Interviewer: A phenylalanine on one of the target's helices lies against several binder side chains at once. The target is a DUF6922 domain-containing protein from Candidatus Roizmanbacteria, and the binder is a 77-residue minibinder.

Target: MPNSLPLGFQKYFWDTDLKIINPKKNAVYVVERLLEWGDAKTIHWLENAYGRTYLKKIIIKTRRLSPKSANFYAHFYLINPKRILCLQKGFPQKQRTIWNRWVN

Starting binder: SIAELTITRSPEGDAVRVYAEDEKGNSILLRIYYDEEKKTLKAAVKDGPGNAYLVEFASPSDLTKEAVLRIVREVLQ

Backbone model:
């Protein structure tokens, strides 16, 4: 488990200084943010840092994934979509997905 | 051209996971699996931020390393 986030991840945390984020203590915050906004390399990093079991647990319980992201993780991790909160019928959807253009 | 490639079979042996990077720094993460209901081969693909999709392929008999590499090169194009 890394003690700090890679410096290149600052762009995903536009509201917080990267140096005050602790990957262990703030794990849910880090994982939720990176699952939604990260690229393939970022998700690969998450798997190495937290393990697939922990990531699947977050994917199932989180209230912060767009339907597009949640659907991908359902197929990628073979999770029954009915178990994923963000994919359940009637779940409140955010009206807009914020596309962070400076993430690229 | 592929600069980094990791291929892992699932514990059940019914799917293949791939992480790949090209020499330009583009990366993909995908899971290739057989959809028993549709009898088609599918891949869940993640490449850039906010870019994730499903792809269907003609029904190959096996997920050999060569078949996987062909899919990876197709997706990275």
């Amino acid at each position: 488990m890394p003690n700090s986030l890679p410096l290149g991840f600052q762009k995903y945390f536009w509201d917080t200084d990267l140096k005050i984020i602790n990957p262990k203590k703030n794990a849910v915050y880090v994982v939720e943010r990176l699952l939604e906004w990260g690229d393939a390399k970022t998700i690969h990093w998450l798997e190495n840092a937290y393990g697939r079991t922990y990531l699947k647990k977050i994917i199932i319980k989180t209230r912060r994934l767009s339907p597009k992201s949640a659907n991908f993780y359902a197929h990628f991790y073979l999770i029954n979509p009915k178990r994923i909160l963000c994919l359940q019928k009637g779940f409140p959807q955010k009206q807009r997905t914020i596309w962070n253009r400076w993430v690229n | 051209s592929i600069a980094e490639l990791t291929i892992t079979r699932s514990p059940e042996g019914d799917a293949v996971r791939v992480y790949a990077e090209d020499e330009k720094g583009n990366s993909i993460l995908l899971r290739i699996y057989y959809d028993e209901e549709k009898k088609t081969l599918k891949a869940a693909v993640k490449d850039g931020p906010g870019n994730a999709y499903l792809v269907e392929f003609a029904s190959p008999s096996d997920l050999t390393k060569e078949a996987v590499l062909r899919i990876v090169r197709e997706v990275l194009q």

How does the binder meet that ring?

Designer: That is target Phe72, and the binder lays a sheet of strands across it and nearby Phe76. All structures and binding outcomes here come from computation, with nothing measured. Each candidate is compared with the reference, the best design so far.

Interviewer: What does Pro60Ser do?

Designer: Binder Pro60 sits in a loop with no lasting target contact. The candidate is predicted to bind about as well, so the reference stays. Serine makes no steady contact either.

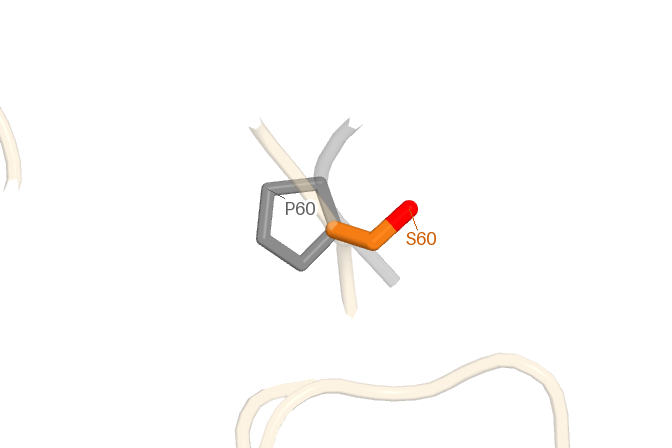
Pro60Ser, with no target residue near enough to draw; close-ups show old side chains gray, new ones orange and target residues blue. Here and below, any dashes link polar atoms that lie close in one sampled model; a bond that most other predictions lack is treated as absent in the text.

Interviewer: And Ala44Val, in the fourth strand?

Designer: Ala44 rests against target Phe72 and His75. With valine the design is predicted to bind better, and it becomes the reference. The partners are unchanged, so the larger nonpolar side chain probably fills the space against those rings more snugly.

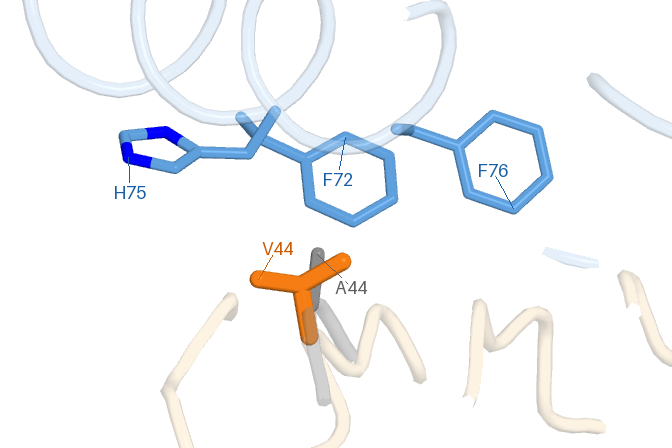
Ala44Val with target Phe72, His75 and Phe76.

Interviewer: What about Lys46Gln, on the same strand?

Designer: Binder Lys46 hydrogen-bonds to the backbone of target Gly38 and lies along Asp39, Ile43 and Phe72. Predicted binding is far worse, and no reliable arrangement of the complex emerges. Glutamine can donate hydrogen bonds, but may lack the necessary reach or charge.

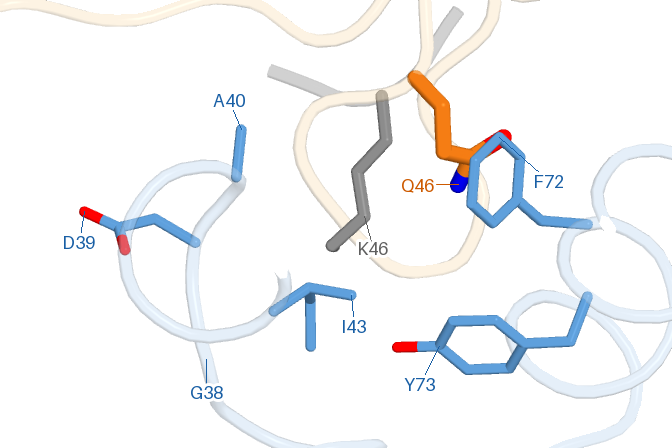
Lys46Gln, overlaid on the earlier pose, with target Gly38, Asp39, Ala40, Ile43, Phe72 and Tyr73.

Interviewer: How does Gly48Ser fare?

Designer: Gly48 only grazes target Gly38 and Asp39. The candidate is predicted to bind worse. Serine still brushes Asp39, but binder Lys46 loses its bond to Gly38, Pro49 leaves Asp39, and Gly50 loses its backbone bond to target Lys68. This stretch may need glycine's flexibility or small size.

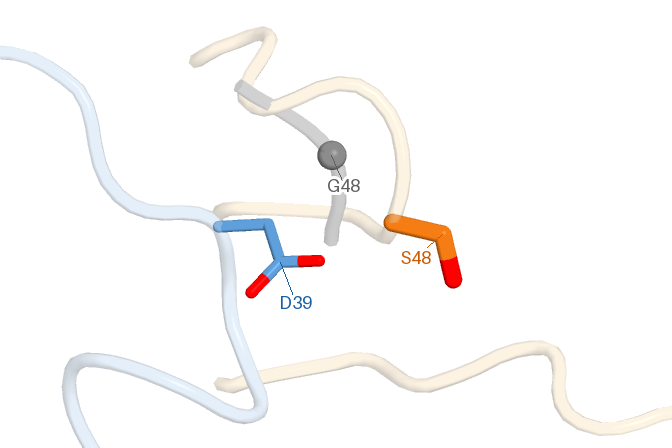
Gly48Ser with target Asp39.

Interviewer: What happens with Val55Lys?

Designer: Val55, in the fifth strand, has no persistent contact with the target. The edit is predicted to improve binding and joins the reference. Lysine finds no steady partner either, so the contacts leave the gain unexplained.

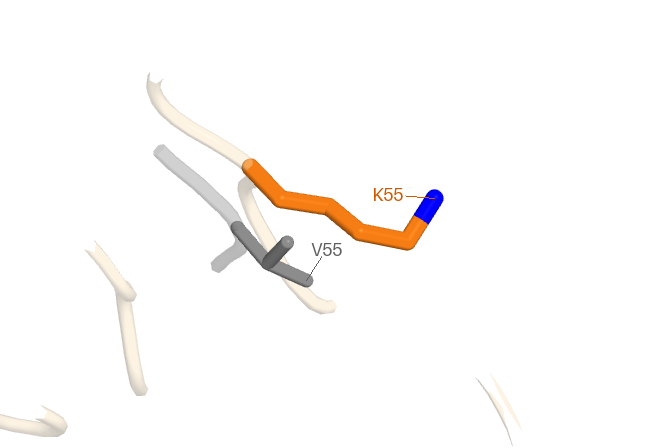
Val55Lys, with no target residue near enough to draw.

Interviewer: And Arg17Val, in the second strand?

Designer: Binder Arg17 lies against target Phe76 and Arg52, close to the latter's like charge. Valine is predicted to bind worse. It keeps both partners and removes the repulsion, but despite some new contacts elsewhere, binder Glu21 and Ser27 lose interactions with target Lys41. The long arginine may help seat the sheet.

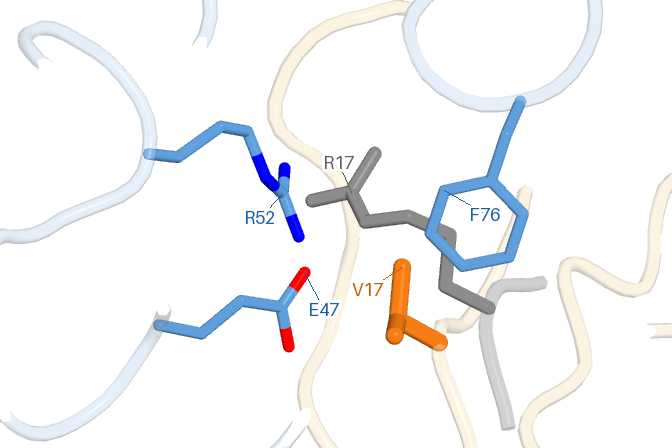
Arg17Val with target Glu47, Arg52 and Phe76.

Interviewer: What comes of Ser27Pro?

Designer: Ser27, in the third strand, touches target Lys41 and hydrogen-bonds to its backbone. The prediction is for far worse binding, with no trustworthy placement of the binder. Proline has neither a hydroxyl nor a backbone NH, so it probably sacrifices that bond and disturbs the strand.

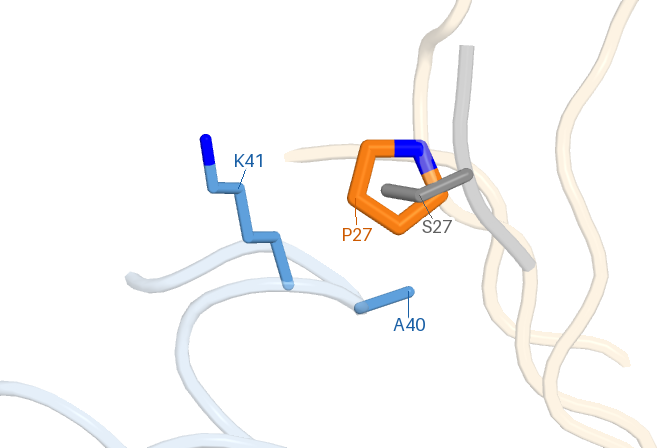
Ser27Pro with target Ala40 and Lys41.

Interviewer: How about Asn51Tyr?

Designer: Asn51, in the fifth strand, just skims target Lys68. This candidate is expected to bind worse. Tyrosine hardly touches Lys68 either, while binder Asp47 loses its backbone bond to target Ala40 and Glu21 stops packing on Lys41. The ring may unsettle the fit without earning contacts of its own.

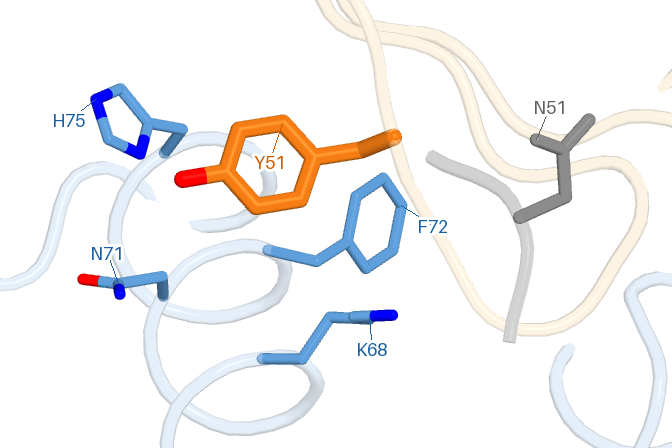
Asn51Tyr, the old binder overlaid on the new pose, with target Lys68, Asn71, Phe72 and His75.

Interviewer: What does Thr8Asp do in the first strand?

Designer: Thr8 has no regular partner on the target. Aspartate is predicted to bind better and is carried forward. It forms a salt bridge with target Arg52, and binder Arg17 gains a hydrogen bond to the Phe76 backbone. The negative charge plausibly helps where two arginines lie close together.

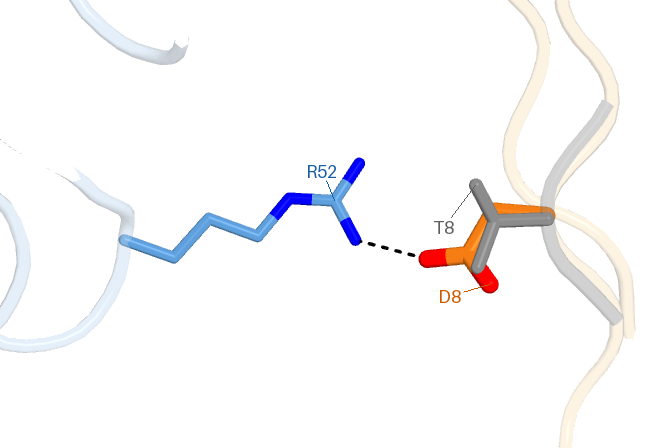
Thr8Asp with target Arg52.

Interviewer: And Lys46Val?

Designer: Lys46 still bonds to target Gly38 and runs past Asp39, Ile43 and Phe72. The candidate is predicted to bind far worse, and its position on the target is uncertain. Valine suits strands, but it is short and its side chain cannot supply that bond.

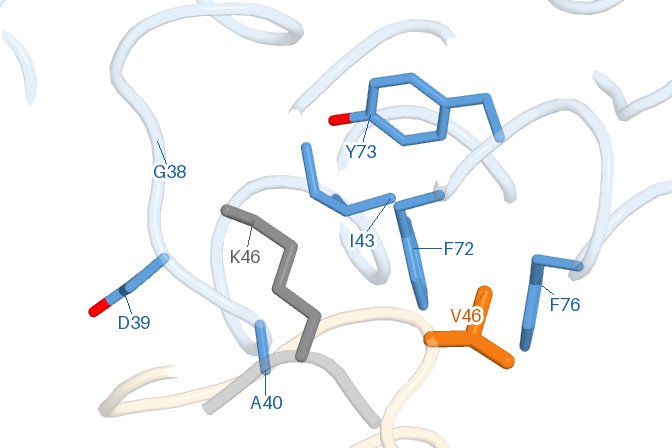
Lys46Val, overlaid on the earlier pose, with target Gly38, Asp39, Ala40, Ile43, Phe72, Tyr73 and Phe76.

Interviewer: What about Ala52Met, in the binder's fifth strand?

Designer: Ala52 touches target Phe72. Better binding is predicted, making this the reference. Methionine keeps Phe72 and extends to target Lys68 and Ser69, while binder Thr6 gains contact with His44 and Pro49 with Gly38. A long, flexible side chain seems to cover surface that alanine leaves open.

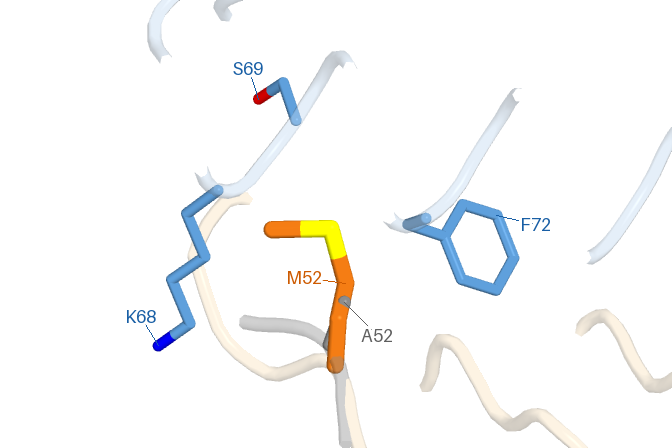
Ala52Met with target Lys68, Ser69 and Phe72.

Interviewer: How does Thr40Arg turn out?

Designer: Binder Thr40, in the fourth strand, makes no sustained target contact. Predicted binding is essentially unchanged, so the edit is not kept. Arginine also finds nothing to hold.

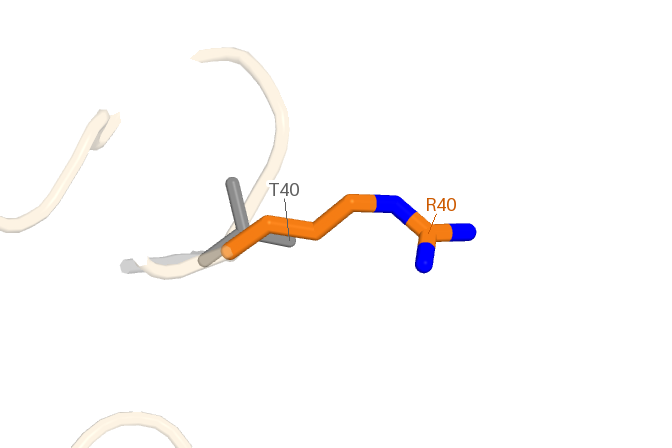
Thr40Arg, with no target residue near enough to draw.

Interviewer: And Lys46Leu?

Designer: Lysine here combines the bond to target Gly38 with packing on Asp39, Ile43 and Phe72. Leucine is predicted to bind far worse. It retains Ile43 and Phe72, but that bond goes, the binder shifts, and its Arg17 and Arg31 lose their bonds to the target backbone. Taken with glutamine and valine, this suggests the site needs both lysine's long hydrocarbon stem and its charged tip.

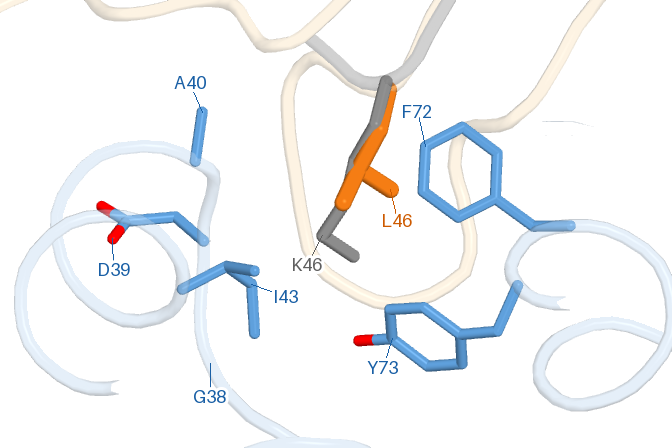
Lys46Leu with target Gly38, Asp39, Ala40, Ile43, Phe72 and Tyr73.

Interviewer: What happens with Arg31Tyr?

Designer: Arg31, in the third strand, hydrogen-bonds to the backbone of target His75 and leans on Phe76 and Leu78. Binding is predicted to be far worse. Tyrosine keeps the packing and reaches target Trp99, but the hydrogen bond disappears and the binder moves. A rigid ring apparently cannot stand in for a flexible donor here.

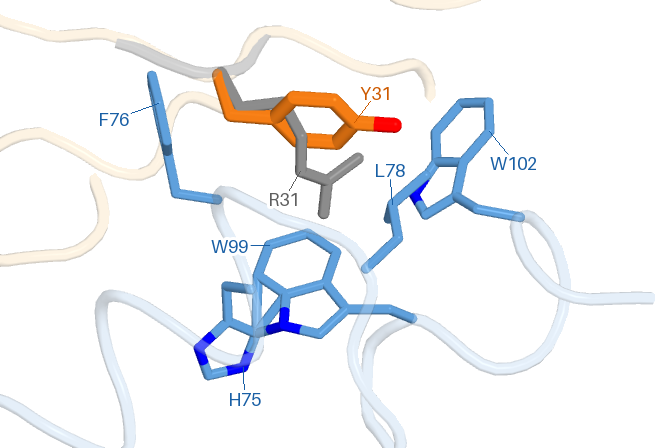
Arg31Tyr, the old binder overlaid on the new pose, with target His75, Phe76, Leu78, Trp99 and Trp102.

Interviewer: How about Thr6Glu?

Designer: Thr6, in the first strand, sits against target His44. The edit yields a candidate predicted to bind worse. Glutamate forms a salt bridge with target Arg52, but binder Asp8 loses its own, and Arg31 loses its bond to His75. The acids appear to compete for one partner.

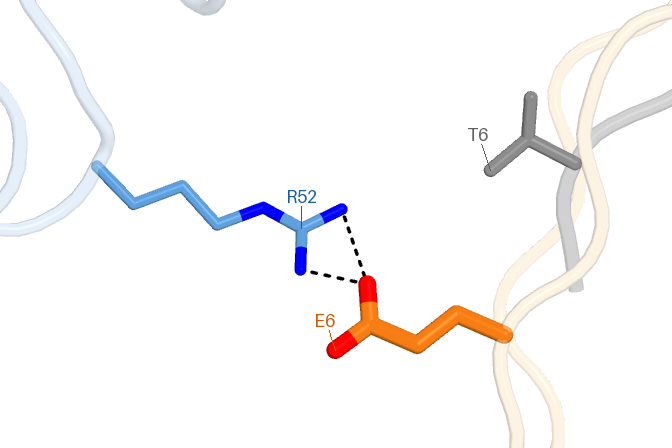
Thr6Glu, the old binder overlaid on the new pose, with target Arg52.

Interviewer: And Leu30Ala?

Designer: Leu30, in the third strand, makes only glancing contact with target Phe76. Predicted binding stays about level, and the reference stands. Alanine is just as marginal there, so this side chain probably contributes little to the interface.

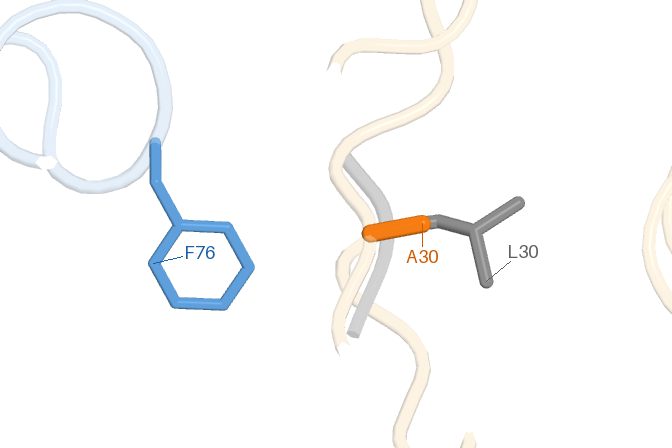
Leu30Ala with target Phe76.

Interviewer: Which design is best overall?

Designer: The one carrying Thr8Asp/Ala44Val/Ala52Met/Val55Lys. It is predicted to bind far better than the start, with a confidently modelled interface.

Final binder: SIAELTIDRSPEGDAVRVYAEDEKGNSILLRIYYDEEKKTLKAVVKDGPGNMYLKEFASPSDLTKEAVLRIVREVLQ

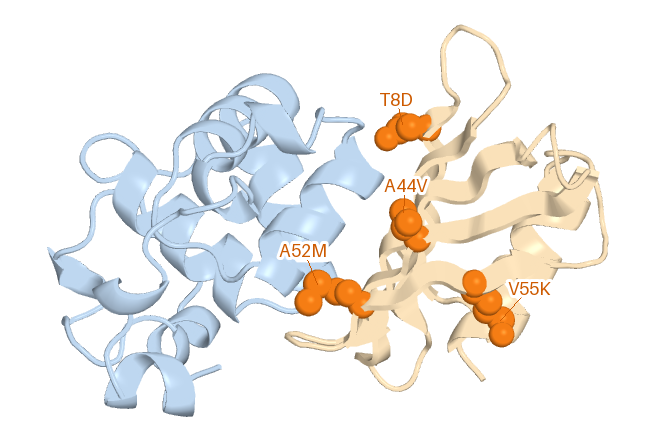
The final complex, target pale blue and binder pale orange, with side chains that differ from the start as orange spheres.

Interviewer: What does this target want from a binder?

Designer: The predictions favor nonpolar cover over target Phe72 and Phe76, supplied by binder Leu29, Val44 and Met52, with the last two preferred to alanine. Around that patch they favor hydrogen bonds to the target backbone: Lys46 to Gly38, Arg31 to His75 and Ser27 to Lys41. Near target Arg52 they favor an acid at binder position 8 alongside the long Arg17. Lys55 is also preferred, for no evident reason.

They disfavor replacing Lys46, an aromatic ring at position 31 or 51, proline at 27, a side chain on Gly48, and a competing acid at 6. In these models, added packing pays when the hydrogen bonds around it survive.